Engineer: The site on phosphocarrier protein HPr, from the Terrabacteria group, mixes exposed hydrophobic side chains with charged and polar groups. A binder has to cover the first kind without leaving the second buried and unpaired.

The target sequence is: MIETTVTIREKVGLHARPAADLVQLAAKLPCRITVEAGGKKADAKSILQVMALGIKFGQDLTVRADGEGEAAALEQIVALLGAEQ

The starting 94-residue minibinder is: SDEDFRILVEILEDFVEVDFRGPRVREVRRELRAARRRGAEESLEDFEREFLRVIRILKREVRREGDEEELADVEFLERVFLQLIREVRRRRRQ

Predicted starting complex, target first:
Amino acid sequence: MIETTVTIREKVGLHARPAADLVQLAAKLPCRITVEAGGKKADAKSILQVMALGIKFGQDLTVRADGEGEAAALEQIVALLGAEQ
Amino acid sequence: SDEDFRILVEILEDFVEVDFRGPRVREVRRELRAARRRGAEESLEDFEREFLRVIRILKREVRREGDEEELADVEFLERVFLQLIREVRRRRRQ
Repeated sequence: MIETTVTIREKVGLHARPAADLVQLAAKLPCRITVEAGGKKADAKSILQVMALGIKFGQDLTVRADGEGEAAALEQIVALLGAEQ
Repeated sequence: SDEDFRILVEILEDFVEVDFRGPRVREVRRELRAARRRGAEESLEDFEREFLRVIRILKREVRREGDEEELADVEFLERVFLQLIREVRRRRRQ
């Protein structure tokens, strides 16, 4: 299991488009992906859970990858989250 | 449950307010406002059918008269909607 923290720089937070892109990527990955913000956790493969986090500008999002290909998975997710910020 | 449906509508409203910039957004907003007012009184199946109908009409119009960005917005809305509906159905079966 590995993790890293990404600060959300998008002015409107982690809104529907980047959230859906995150979920779509996570669904293709072979390992367990979880995201956490504000003391709440979400399965990154569930758009309902990710959006329910209510992530806002300036919040830190912790991304955890656990399982097969976890290092490559985390790298891809961090790259995705950084691309639109 | 009713909570899952409410969250579904809120996610779609967020997309419409933040990510959808084309002029045909008014039809989407109208449908979402109607869905929020009806809440749990309307079946998920009825909402799915009517919203997909709206999406299908928008795709046809945008392909004829819109631009690449507006088409991408409508296709993204469709993708997000299908993911949401699939997840809500899965949760209801459990």

What is the evidence for each mutation?

Analyst: The structures are computer models and the effects on binding are predicted from them, so neither is measured. Each trial is compared with the parent sequence, meaning the best design up to that point. The starting design has no reliable placement on HPr.

Engineer: What does D73→K do in the binder's fourth helix?

Analyst: Predicted binding is weaker. The mutation reverses a charge, but neither version docks convincingly, so no particular contact explains the loss. D73 stays.

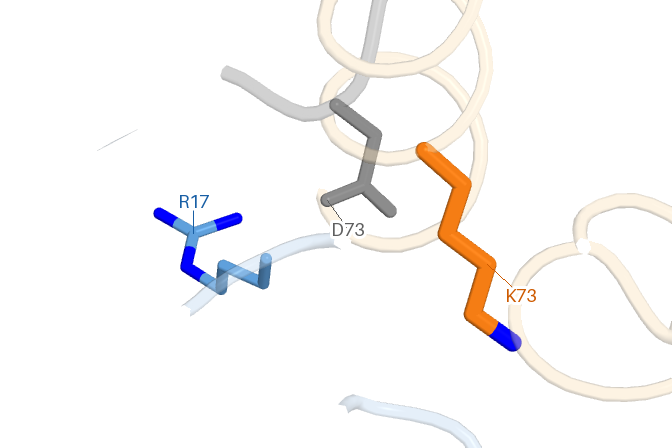
Binder mutation D73→K is shown with target R17, with the old side chain gray, the new one orange and the target residue blue. Dashes in these pictures mark polar contacts in a single prediction; some don't hold up in repeat predictions, and the text doesn't count them.

Engineer: And E68→R, in the same helix?

Analyst: Expected affinity is essentially unchanged. This is also a charge reversal, and the binder's placement is uncertain with either residue. The parent sequence keeps E68.

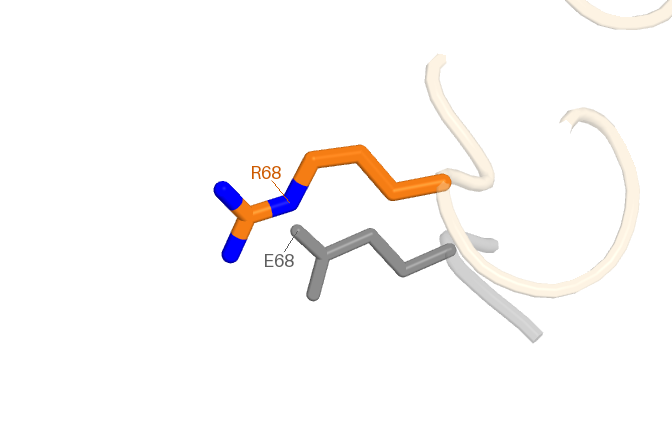
Binder mutation E68→R is shown, with no target residue near enough to draw.

Engineer: What about D4→F + I11→R + D14→F + D19→V, all in the first helix?

Analyst: This variant is predicted to bind more weakly and is dropped. Three acids become hydrophobic while an isoleucine becomes charged. With no dependable pose before or after, the loss cannot be traced to any one of them.

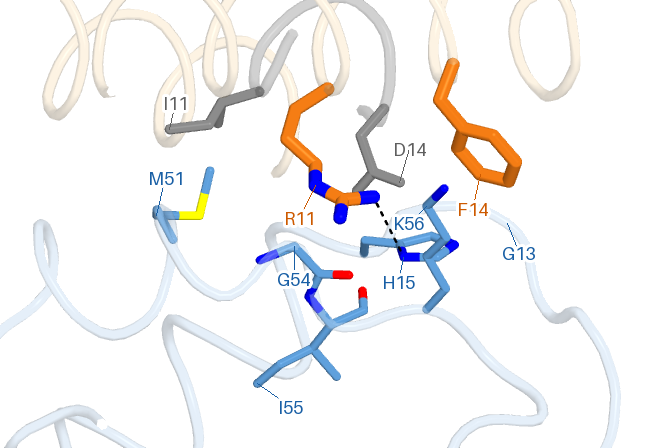
I11→R and D14→F appear with target H15, M51, I55 and K56, with the old binder laid onto the new pose.

Engineer: How does D14→G + D19→L + D73→E + R79→Y fare?

Analyst: It is expected to reduce affinity, so the starting design stands. It removes three charges across the first and fourth helices, and glycine may loosen a helix, but the docking remains too uncertain to supply an explanation.

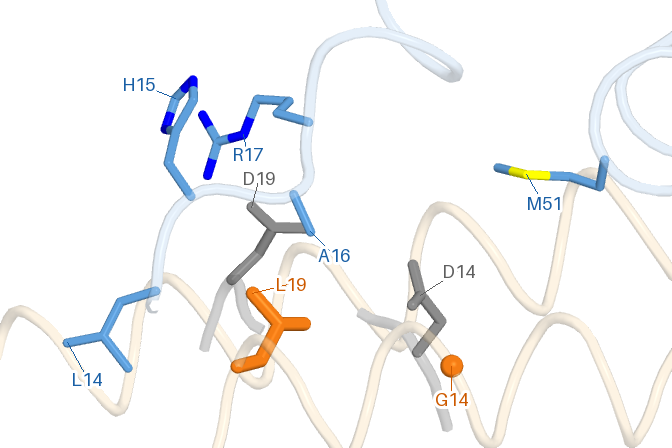
Binder mutations D19→L and D14→G are shown with target L14, H15, A16, R17 and M51.

Engineer: What happens with Q83→F alone?

Analyst: Predicted binding is weaker, and Q83 stays. An aromatic ring replaces a fourth-helix amide that can form hydrogen bonds. Losing that ability may matter, though neither model is reliable enough to show it.

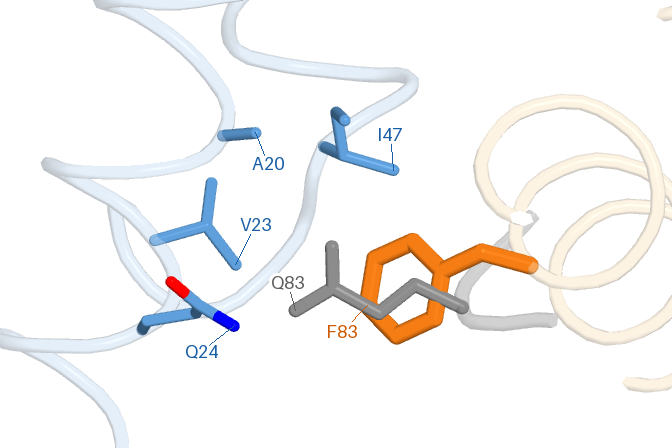
Binder mutation Q83→F is shown beside target A20, V23, Q24 and I47.

Engineer: What comes of I7→T + V9→I + D14→Q + R91→K?

Analyst: The modelled interface improves, and the binder now takes a credible pose. In its first helix, T7 grazes target L48, Q14 lightly touches target A16 and M51, and I9 makes no lasting contact. K91, in the fourth helix, also brushes target L48. These contacts are slight and the mutations arrive together, so none can take the credit alone. All four enter the parent sequence.

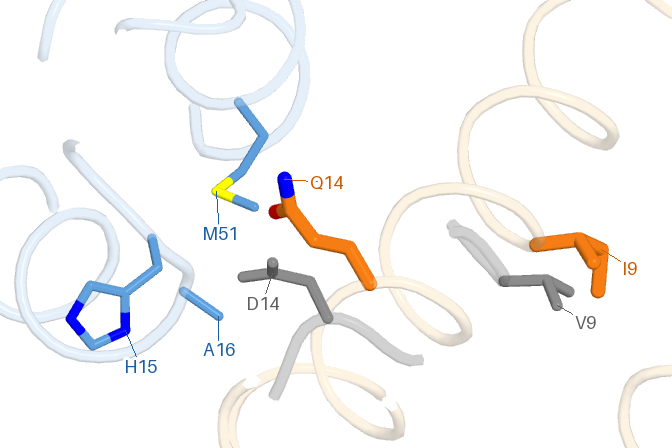
Binder mutations D14→Q and V9→I are shown with target H15, A16 and M51.

Engineer: On that parent sequence, what does L84→M do?

Analyst: Predicted binding holds about level. Leucine at this fourth-helix position rests against target I47 and L48, and so does methionine. The hydrophobic patch seems to accept either side chain, and the mutation is not adopted in this trial.

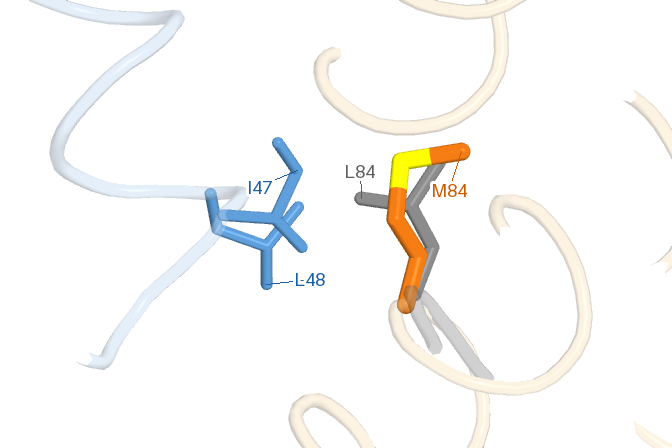
Binder mutation L84→M is shown against target I47 and L48.

Engineer: And E87→K, about a turn along the helix?

Analyst: The variant is predicted to bind far more weakly. Binder E87 lies against target S46, I47 and L48, hydrogen bonding to the serine and to the backbone of the other two. With lysine, the binder loses its defined pose. A carboxylate accepts hydrogen bonds from backbone NH groups and an ammonium group cannot, which probably explains the loss. E87 is retained.

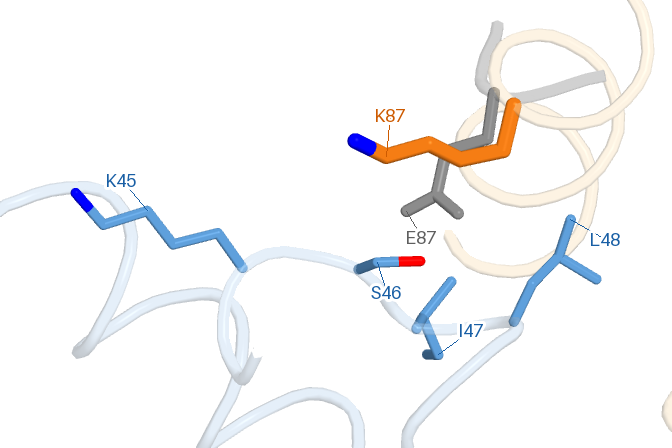
Binder mutation E87→K is shown with target K45, S46, I47 and L48.

Engineer: What is the result of A34→R + L84→M + R90→E?

Analyst: Together they are expected to enhance affinity, and all three are carried forward. M84 covers target I47 and L48 as leucine does. Position 34, in the second helix, and position 90, in the fourth, have no persistent target contact before or after. Elsewhere, binder D19 gains contact with target A16. Since L84→M alone makes little difference, the gain presumably involves the other mutations indirectly, but the contacts do not show how.

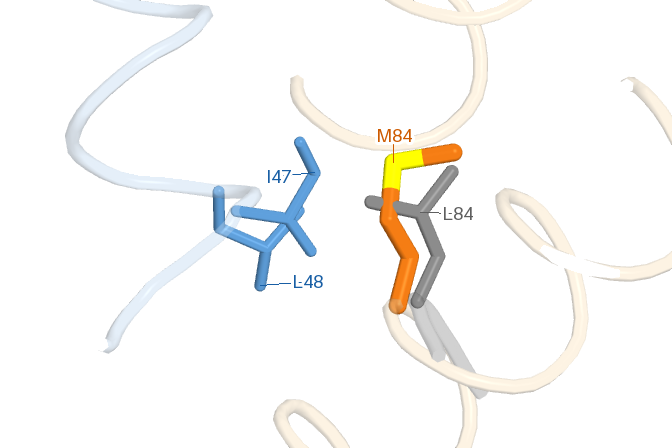
L84→M, one mutation of this set, is shown with target I47 and L48.

Engineer: How about F76→D, in the fourth helix?

Analyst: Predicted binding is stronger, and D76 joins the parent sequence. The phenylalanine lies across target A16, R17 and A20. Aspartate keeps only the R17 contact but adds a salt bridge to it, suggesting that pairing this charge is worth more than the ring's coverage.

The surroundings shift too. Binder Q14, D19 and R79 gain hydrogen bonds to the backbone of target A16, R17 and A20, respectively. Binder D19 gives up its packing and hydrogen bond with target A16, and binder I11 leaves target L48.

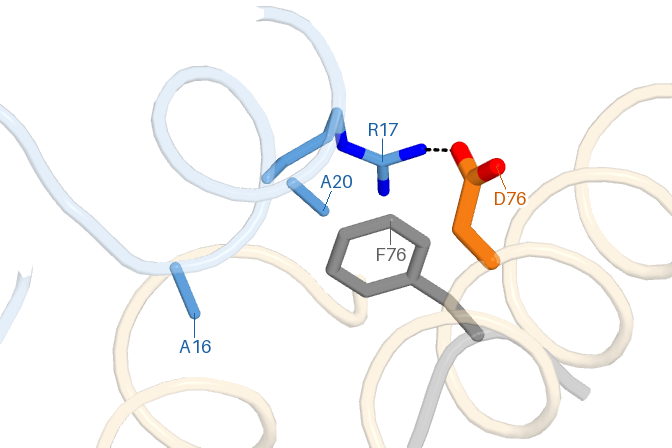
Binder mutation F76→D is shown with target A16, R17 and A20.

Engineer: What does L8→V do in the first helix?

Analyst: The design is predicted to bind more tightly, so V8 is kept. Neither residue consistently touches the target, and binder D19 loses a salt bridge to target R17. The contacts do not explain this gain.

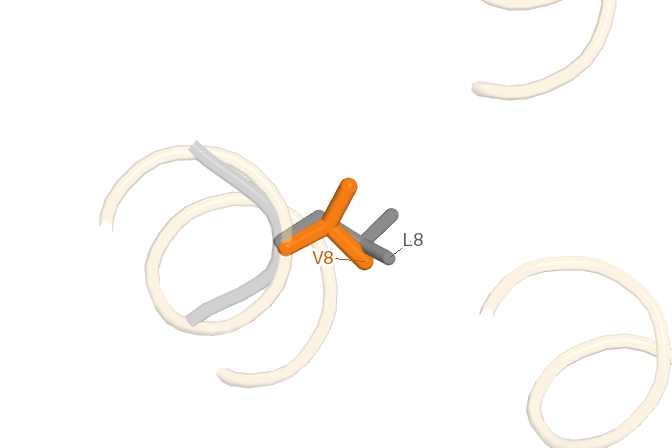
Binder mutation L8→V is shown, with no target residue within drawing range.

Engineer: And nearby E10→N?

Analyst: There is no appreciable change in predicted binding. Neither the acid nor the amide engages HPr steadily. Binder D19 regains its salt bridge to target R17, which suggests that this particular pairing is not decisive. E10 stays.

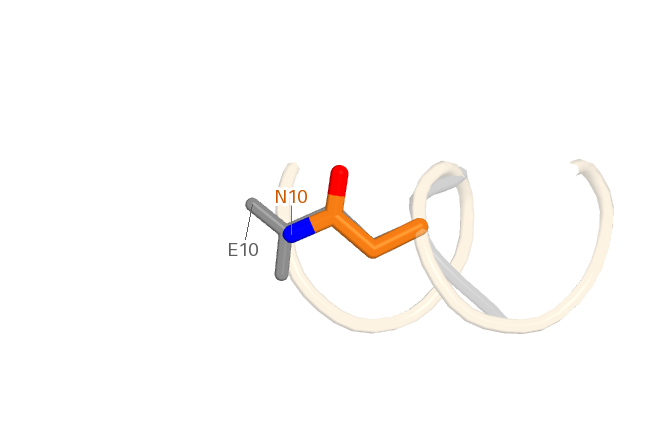
Binder mutation E10→N is shown, with no target residue close enough to include.

Engineer: What happens with E87→D?

Analyst: The modelled interface improves, and D87 is carried forward. Like glutamate, aspartate hydrogen bonds to target S46 and the backbone of I47 and L48, while sitting against S46 and L48. The new contacts lie elsewhere: binder R79 meets target D21, and binder V80 meets target I47. A side chain shorter by one carbon may let the fourth helix settle closer while preserving the same bonds.

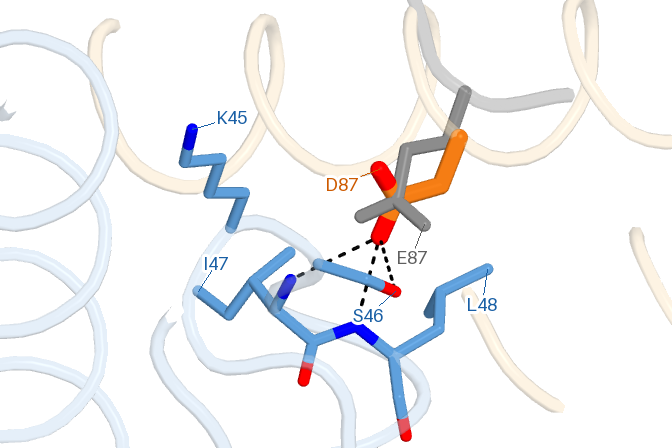
Binder mutation E87→D is shown with target K45, S46, I47 and L48.

Engineer: How does V18→L + D76→E + R79→Y compare?

Analyst: The modelled interface deteriorates sharply, and the set is rejected. In the first helix, L18 touches target V12 and H15 as valine does. E76 keeps the salt bridge to target R17 but loses the packing there and brings its charge near target D21, another acid.

Binder R79 lies against target A20 and D21, with a salt bridge to D21 and hydrogen bonds to Q24 and the A20 backbone. Tyrosine merely rests on target Q24. Binder Q83 also loses its hold on target A20 and V23, although binder R86 gains a hydrogen bond to the target K45 backbone. Charge repulsion and the lost arginine network are plausible causes, but this trial cannot separate them.

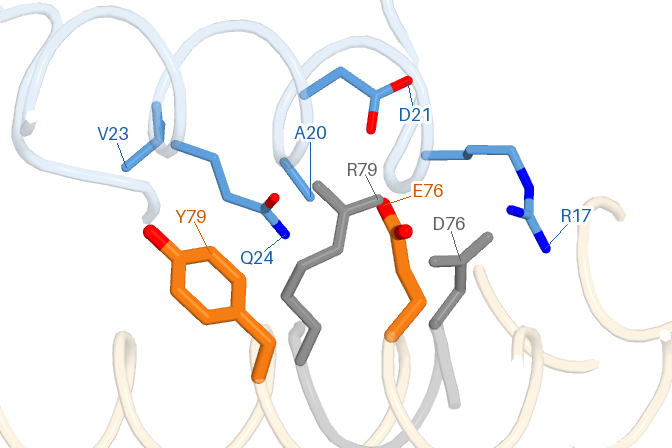
Binder mutations R79→Y and D76→E are shown with target R17, A20, D21, V23 and Q24.

Engineer: What about L77→Q, in the fourth helix?

Analyst: Predicted binding is much weaker, so L77 stays. The leucine has no regular target contact, yet with glutamine the binder no longer docks reliably. It may support the binder's own hydrophobic core, where a polar amide would fit poorly.

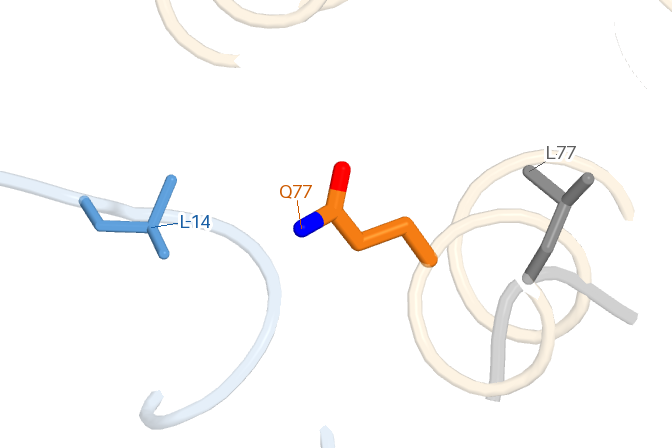
Binder mutation L77→Q is shown with target L14.

Engineer: What comes of D19→E + R86→K + D87→N?

Analyst: These are expected to reduce affinity greatly, and none is kept. In the parent sequence, D19 hydrogen bonds with target H15 and R17, R86 only skims target K45, and D87 holds target S46 and the neighboring backbone. The variant has no trustworthy pose. Lengthening one acid or neutralizing the other could upset these hydrogen bonds, but no single mutation is isolated.

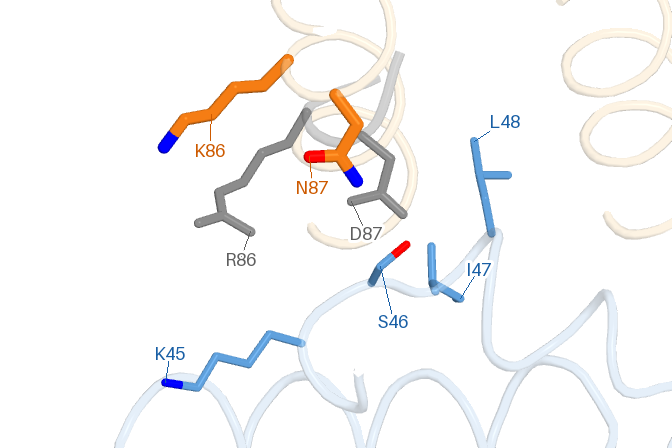
D87→N and R86→K appear with target K45, S46, I47 and L48, with the variant laid onto the earlier design's pose.

Engineer: What does Q83→V do?

Analyst: It is predicted to bind much more weakly, and Q83 remains. Glutamine hydrogen bonds to the target A20 backbone while lying against A20, V23 and I47. Valine touches target V23, Q24 and I47 but cannot make that bond. Binder R79 also shifts onto target Q24, losing its hydrogen bond to A20 and its packing on A20 and D21. The position seems to need a polar tip, consistent with the earlier phenylalanine result.

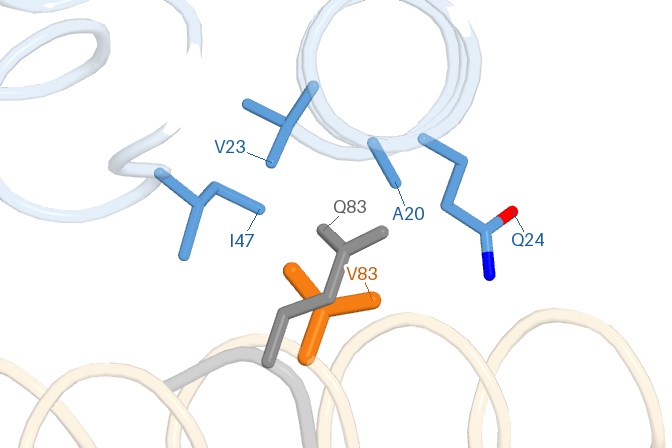
Binder mutation Q83→V is shown with target A20, V23, Q24 and I47.

Engineer: And V88→K?

Analyst: Predicted binding is far weaker, so V88 is retained. This fourth-helix valine only brushes target L48, and with lysine the placement becomes uncertain. So slight a contact hardly explains the loss, though a charge here may disturb helix packing or sit badly beside the hydrophobic patch.

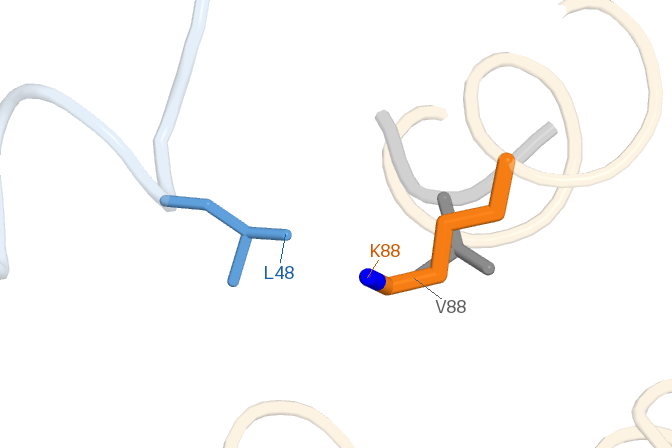
V88→K appears with target L48, with the variant laid onto the earlier design's pose.

Engineer: Which design is best overall?

Analyst: It is the one carrying I7→T + L8→V + V9→I + D14→Q + A34→R + F76→D + L84→M + E87→D + R90→E + R91→K. Its predicted binding is far stronger than the starting design's, and its interface is modelled with confidence.

Its sequence is: SDEDFRTVIEILEQFVEVDFRGPRVREVRRELRRARRRGAEESLEDFEREFLRVIRILKREVRREGDEEELADVEDLERVFLQMIRDVREKRRQ

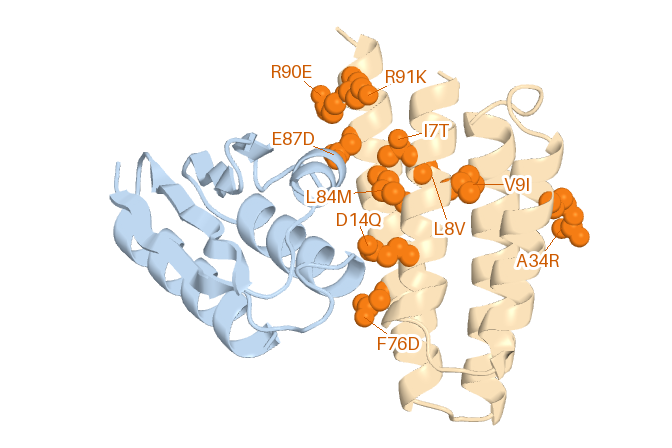
The final complex shows the target in pale blue and the binder in pale orange, with side chains that differ from the start as orange spheres.

Engineer: So what does this target want from a binder?

Analyst: The predictions favor precisely placed polar groups around modest hydrophobic packing. On the binder's fourth helix, D73 and D76 pair with target R17, R79 engages target A20, D21 and Q24, and Q83 bonds to the target A20 backbone. Position 87 favors an acid, preferably aspartate, for target S46 and the backbone of I47 and L48. Binder V80 covers target A16 and I47, while methionine or leucine at 84 covers I47 and L48.

On the first helix, hydrophobic I11 meets target M51, F15 meets A16 and R17, and V18 meets V12 and H15. Polar Q14 and D19 supply hydrogen bonds along target H15 to R17.

The predictions disfavor lysine at binder positions 73, 87 and 88, valine or phenylalanine at 83, and glutamine at 77, even though L77 makes no steady target contact. Less certainly, they advise keeping binder acids away from target D21 and leaving the R79 network intact.